Student: The target is a thioesterase family protein from Rhodospirillales.

Target sequence: MKITPDSPIPAPFVSLGQKVLPGWIDGNDHMNVGYYLLAFDAGFDTTYEAVGMGYDLIKTHGFSTMTVDTHVSYHRELLLGAPLRITCQLVDCDPKRAHWIQAMYHAEEGYLAATAEWLIMSIDMNKRRVAAMPAEIYARLEQVKAAHAGLSLPVPLGRTISIRNRKG

Starting minibinder: MSYRDYDIEANIRRYKEGRYKLSIFFRNKRTGREYMASKWFDKPVTDSDIAELIEFALRVIEKFDS

In silico complex, binder last:
Amino acid sequence: MKITPDSPIPAPFVSLGQKVLPGWIDGNDHMNVGYYLLAFDAGFDTTYEAVGMGYDLIKTHGFSTMTVDTHVSYHRELLLGAPLRITCQLVDCDPKRAHWIQAMYHAEEGYLAATAEWLIMSIDMNKRRVAAMPAEIYARLEQVKAAHAGLSLPVPLGRTISIRNRKG
Amino acid sequence: MSYRDYDIEANIRRYKEGRYKLSIFFRNKRTGREYMASKWFDKPVTDSDIAELIEFALRVIEKFDS
Repeated sequence: MKITPDSPIPAPFVSLGQKVLPGWIDGNDHMNVGYYLLAFDAGFDTTYEAVGMGYDLIKTHGFSTMTVDTHVSYHRELLLGAPLRITCQLVDCDPKRAHWIQAMYHAEEGYLAATAEWLIMSIDMNKRRVAAMPAEIYARLEQVKAAHAGLSLPVPLGRTISIRNRKG
Repeated sequence: MSYRDYDIEANIRRYKEGRYKLSIFFRNKRTGREYMASKWFDKPVTDSDIAELIEFALRVIEKFDS
């Protein structure tokens, strides 16, 4: 459901309905890093639909997205079958780029399990290069940026690993 | 840049109404930097589709890793 100039913008965007699947867990209860990213990526689906960066992006505009930097931090384990709540906050954008931060919570118990910070590029698939996103999509990102400007961050941006900052 | 410089993993997710999302994850073995490219399809994803998206994504990634 795409946002309009007059509609309220969720702040943050929230994705529900995912659970930790058996295939995400190894024999030692070890999640593959790729499955955290896959879950976070699916967590963008509602957000992308709202701004026009979802399924219709390729069909309507011949555009796609590409992530060019990602940082994931792990705070607390999730067990098999844990229901997920994933938030998405837009930190900044320009005509070619979007900077998002996501938080993954246990949807019932409420604790923060993981975060992901993303730098996403707009890609013209016909010209096969980075290009400014379609104007209507960029306008929606500017609305989201304004709506999200007052949100607290789940973790500081650009985190590094440190003994003094570890939780868990 | 070559495929051997990256760990590469492809994922295909089927959505309702015959939609498919191909997601390809890259991890630079030397630096640990991670990238993802994705593309939507109206038909089941083929091996050729996967190879094409990988090749395209690596050309973009090369500019960020060089």

Tutor: Every structure and binding outcome we discuss is computed, not measured.

Student: Binder N11 rests against target L38, and binder F64 against target V68. Do N11->E and F64->H make a better or a worse binder?

Tutor: A worse one, by prediction, with no reliable docked position. Both put more polar groups beside hydrophobic side chains, so either could be responsible. We keep the starting design.

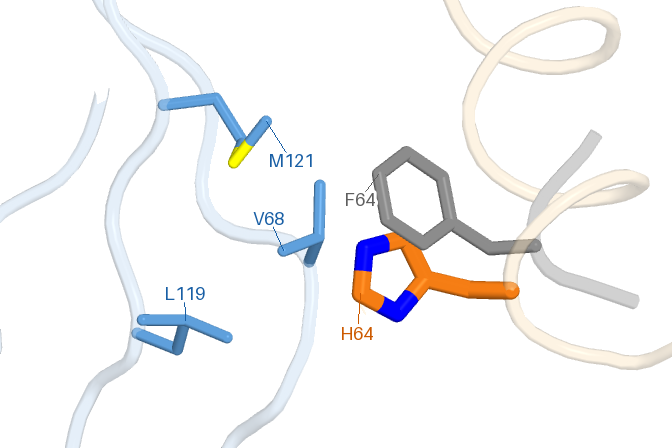
F64->H near target V68, L119 and M121, with the old side chain gray, the new one orange and target residues blue. Each close-up shows one of several predicted models, with close polar atoms joined by dashes; only those that persist from model to model count as bonds in the text.

Student: Binder E34 only grazes target L37, V68, D69 and T70. Would E34->H make the binder better?

Tutor: Probably, yes. H34 packs against target T70, and removing a negative charge near target D69 may help. This becomes the working design.

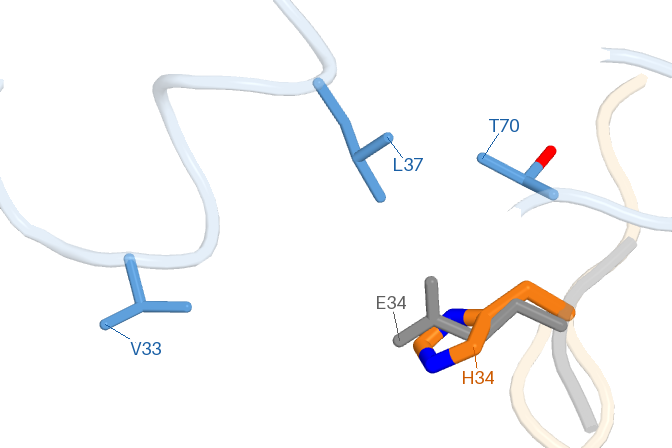
E34->H beside target V33, L37 and T70.

Student: Binder F25 lies against target L37 and L38. Tell me if F25->Y, together with H34->F at target T70, compromises binding.

Tutor: Yes, predicted binding is compromised. Y25 hydrogen-bonds to target D41 but loses target L37, which F34 now touches in place of T70. The new bond may not repay the rearranged packing.

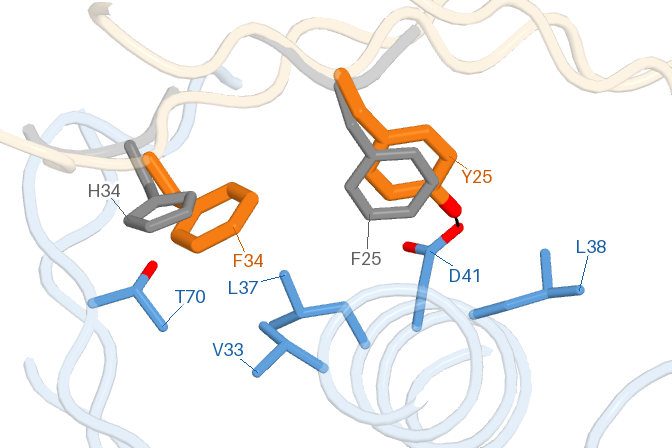
H34->F and F25->Y among target V33, L37, L38, D41 and T70.

Student: On the binder's helix, F56 contacts target I123, M125 and R128, and V60 contacts target M66. Is binding better after F56->M and V60->I, or not?

Tutor: Better, the models say, and both enter the working design. M56 keeps the same partners, while I60 also reaches target I123. Its extra carbon plausibly fills out this hydrophobic patch.

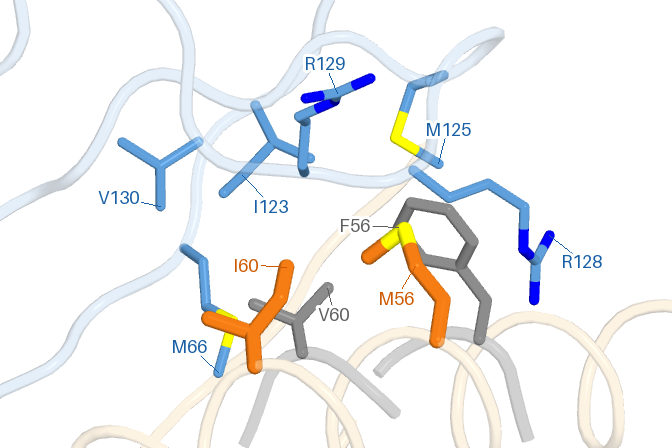
F56->M and V60->I facing target M66, I123, M125, R128, R129 and V130.

Student: Are F25->W, at target L37 and L38, and M56->V, at target I123, M125 and R128, harmful or helpful to the complex?

Tutor: Harmful, as modelled. W25 adds target W118, but V56 loses target I123. Valine may be too short, or tryptophan too bulky; this variant cannot separate them.

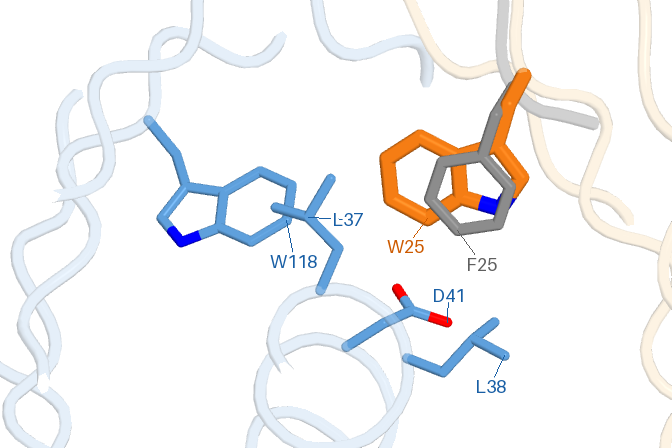
F25->W beside target L37, L38, D41 and W118.

Student: Binder Y35 packs against target V68, and binder E52 forms a salt bridge with target R128. Do Y35->D and E52->P give a better or a worse binder?

Tutor: A far worse one is predicted, with no convincing placement on the target. Aspartate puts charge against a hydrophobic residue, while proline removes the salt bridge and may distort the helix.

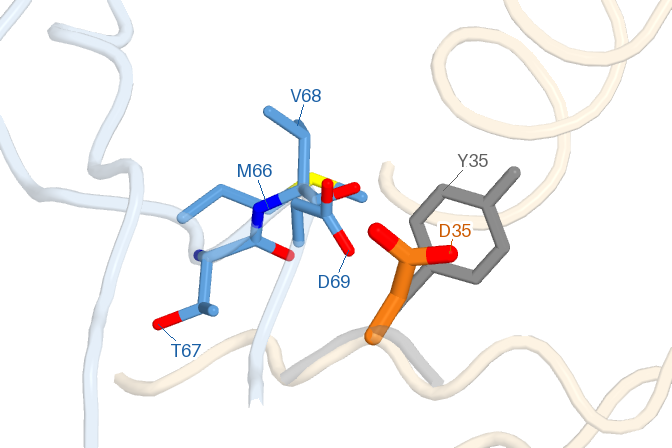
Y35->D, laid onto the earlier design's pose, near target M66, T67, V68 and D69.

Student: Binder E55 just brushes target R128, and binder I60 sits against target M66 and I123. Would E55->L with I60->L improve things?

Tutor: Probably not; it looks worse. L55 makes no lasting contact, and L60 keeps both partners. The contacts explain little, though leucine's shape or the lost charge near target R128 could matter.

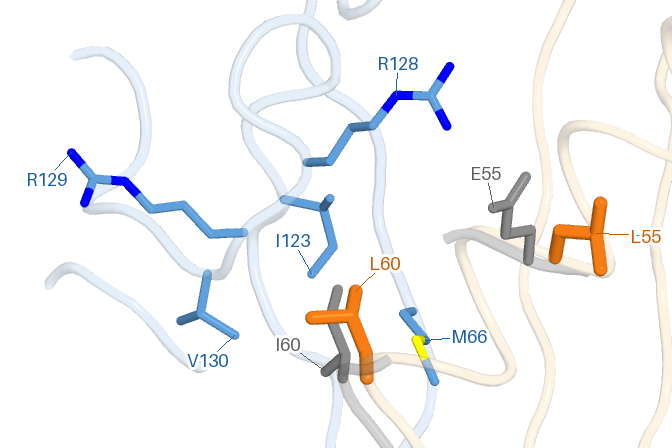
I60->L and E55->L near target M66, I123, R128, R129 and V130.

Student: Tell me if M56->F alone, at target I123, M125 and R128, compromises binding.

Tutor: No, predicted binding is intact, and we keep M56. Phenylalanine touches the same residues, so either large hydrophobic side chain seems to serve. That suggests V60->I supplied the earlier gain.

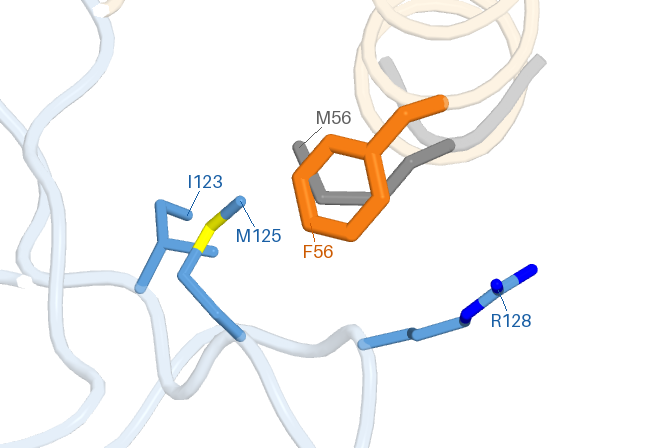
M56->F against target I123, M125 and R128.

Student: Binder Y15 packs against and hydrogen-bonds to target D45. Is binding better after Y15->K, or not?

Tutor: Better, according to the prediction, so K15 joins the working design. It forms a salt bridge with target D45. Binder R13 now pairs with target D41 and D45, while binder K21 releases D45. Positive charge seems to suit this acidic patch.

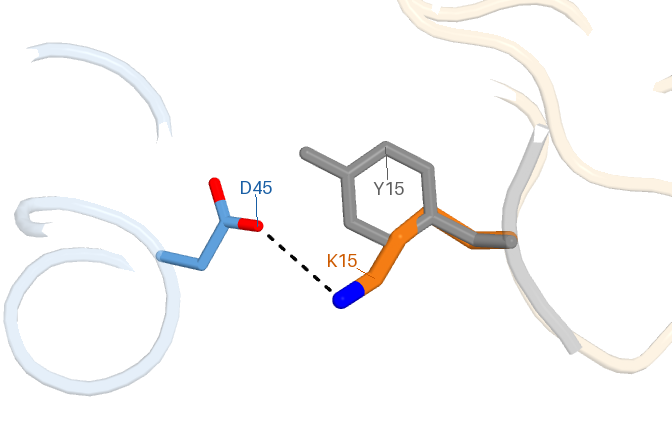
Y15->K beside target D45.

Student: Binder M36 touches target D41 and W118, and its backbone bonds to target T67's. Is M36->L harmful or helpful, combined with M56->F at target I123, M125 and R128?

Tutor: Harmful, in the models, although both positions keep their contacts. Since M56->F alone was neutral earlier, suspicion falls on L36, whose branched shape may fit less well.

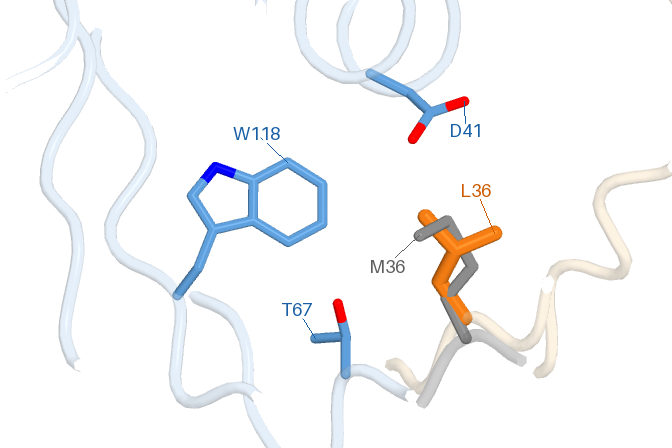
M36->L near target D41, T67 and W118.

Student: Binder A37 packs against target M66, and binder I60 here reaches target M66, I123 and R129. Do A37->S and I60->A make a better or a worse binder?

Tutor: Much worse, by prediction. S37 only skims target T65 and M66, and A60 retains just M66. Together they probably strip away much of the hydrophobic cover there.

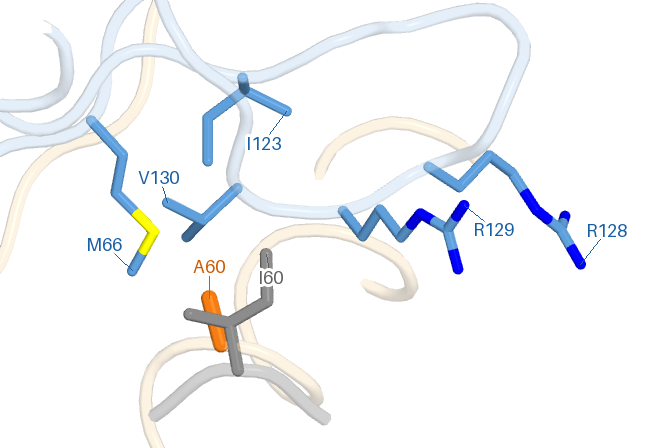
I60->A facing target M66, I123, R128, R129 and V130.

Student: Binder N28 has no regular target partner, and binder R33 hydrogen-bonds to the backbone of target V68. Would N28->S with R33->K make the binder better?

Tutor: Probably not; it looks unchanged, so the working design stands. Neither new residue holds a contact, which suggests that arginine's bond is dispensable.

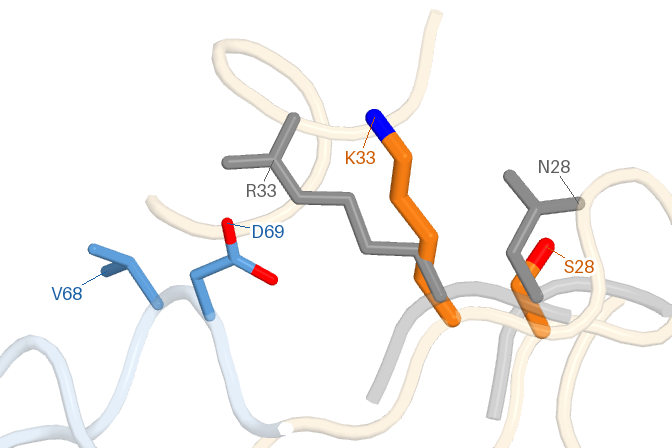
R33->K and N28->S, with target V68 and D69.

Student: Binder S38 bonds through its backbone to target S64 and T65, and binder E52 now barely reaches target R128. Tell me if S38->I with E52->D compromises binding.

Tutor: It doesn't; it strengthens predicted binding, and both are carried forward. I38 keeps the backbone bonds, and D52 gains a salt bridge and a backbone hydrogen bond with target R128. Isoleucine may also steady the strand, so neither mutation gets sole credit.

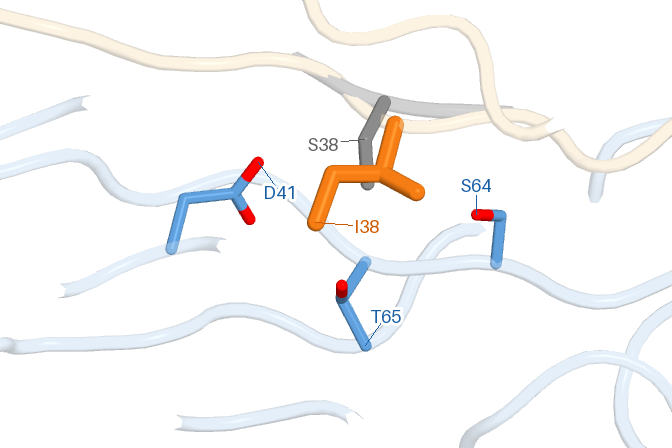
S38->I near target D41, S64 and T65.

Student: Binder R19 leans on target Y55, and binder K21 forms salt bridges with target D41 and D45, plus a bond to D41's backbone. Is binding better after R19->W and K21->A, or not?

Tutor: It's predicted to be worse. W19 still meets target Y55, but A21 loses its partners. Removing charge from the acidic patch is the likelier cause.

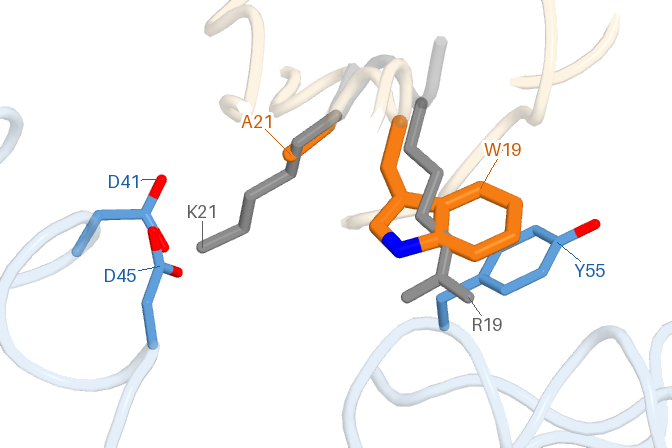
K21->A and R19->W near target D41, D45 and Y55.

Student: Are M36->Q, at target D41, T67 and W118, and L58->I, where there is no steady target contact, harmful or helpful?

Tutor: Neither; the prediction is roughly neutral, and we adopt neither. Q36 keeps the backbone pairing and trades packing for hydrogen bonds to target D41 and T67, while I58 stays uninvolved. Like methionine, glutamine is long and flexible, which may be what this site needs.

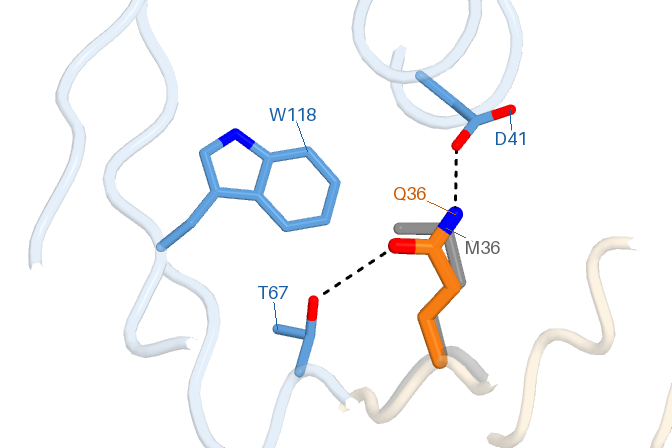
M36->Q beside target D41, T67 and W118.

Student: Binder D52 pairs with target R128, and binder A57 nestles against target M66. Do D52->Q and A57->E make a better or a worse binder?

Tutor: A far worse one, as computed, and its position on the target becomes uncertain. Glutamine cannot form the salt bridge, and glutamate probably forces bulk and charge into a snug hydrophobic site.

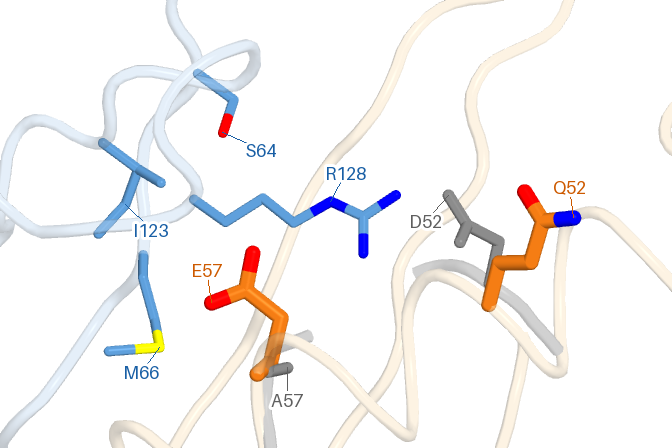
A57->E and D52->Q near target S64, M66, I123 and R128.

Student: Binder K15 pairs with target D45. Binder D42 packs against and hydrogen-bonds to target Y55, and forms a salt bridge with target K59. Would K15->L with D42->V make the binder better?

Tutor: Probably not; it looks worse. L15 hardly meets target D45, V42 keeps only the packing on target Y55, and binder R13 lets go of target D41. The lost charge pairs likely explain it.

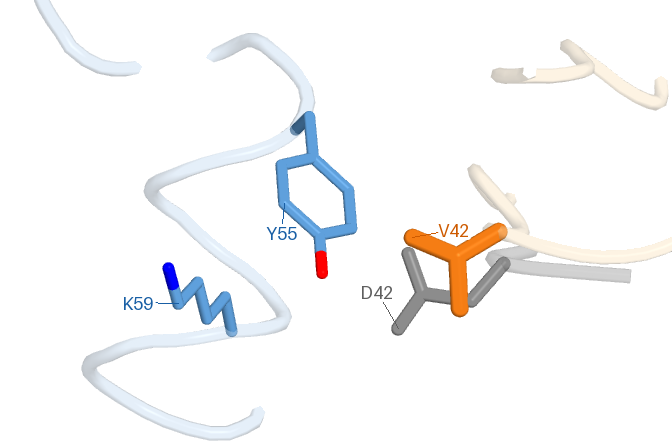
D42->V beside target Y55 and K59.

Student: Which design comes out best overall?

Tutor: The one carrying Y15->K, E34->H, S38->I, E52->D, F56->M and V60->I. It is predicted to bind far better than the start, with a confidently modelled interface.

Final sequence: MSYRDYDIEANIRRKKEGRYKLSIFFRNKRTGRHYMAIKWFDKPVTDSDIADLIEMALRIIEKFDS

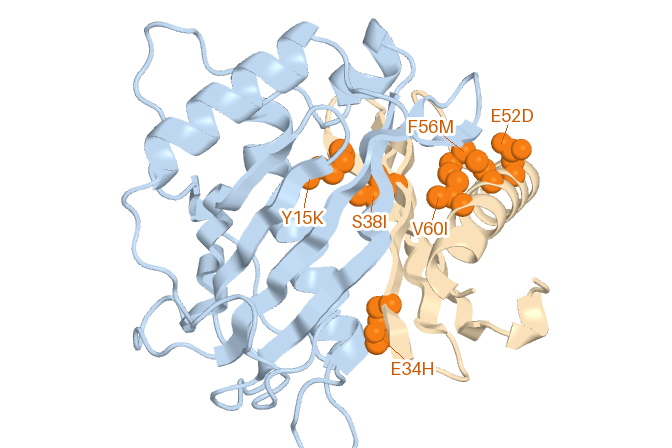
The final complex, with the target pale blue, the binder pale orange and side chains that differ from the start as orange spheres.

Student: So what does this target want from a binder?

Tutor: The predictions favor a binder strand whose backbone, at positions 36 and 38, pairs with target S64, T65 and T67. Around target M66, V68, I123 and M125, they favor fitted hydrophobic side chains: small A37 and A57, methionine or phenylalanine at 56, isoleucine at 60 and 61, and aromatic Y35 and F64. Binder F25 covers target L37 and L38, position 36 suits methionine or glutamine, and histidine beats glutamate at 34.

They also favor complementary charges: binder R13, K15 and K21 facing target D41 and D45, and binder D42 and D52 facing target K59 and R128. Avoid removing those charges, shrinking the helix's large hydrophobic residues, placing charge against target M66 or V68, or putting proline in the helix. Most of these warnings come from paired mutations, so the blame on any single position remains an inference.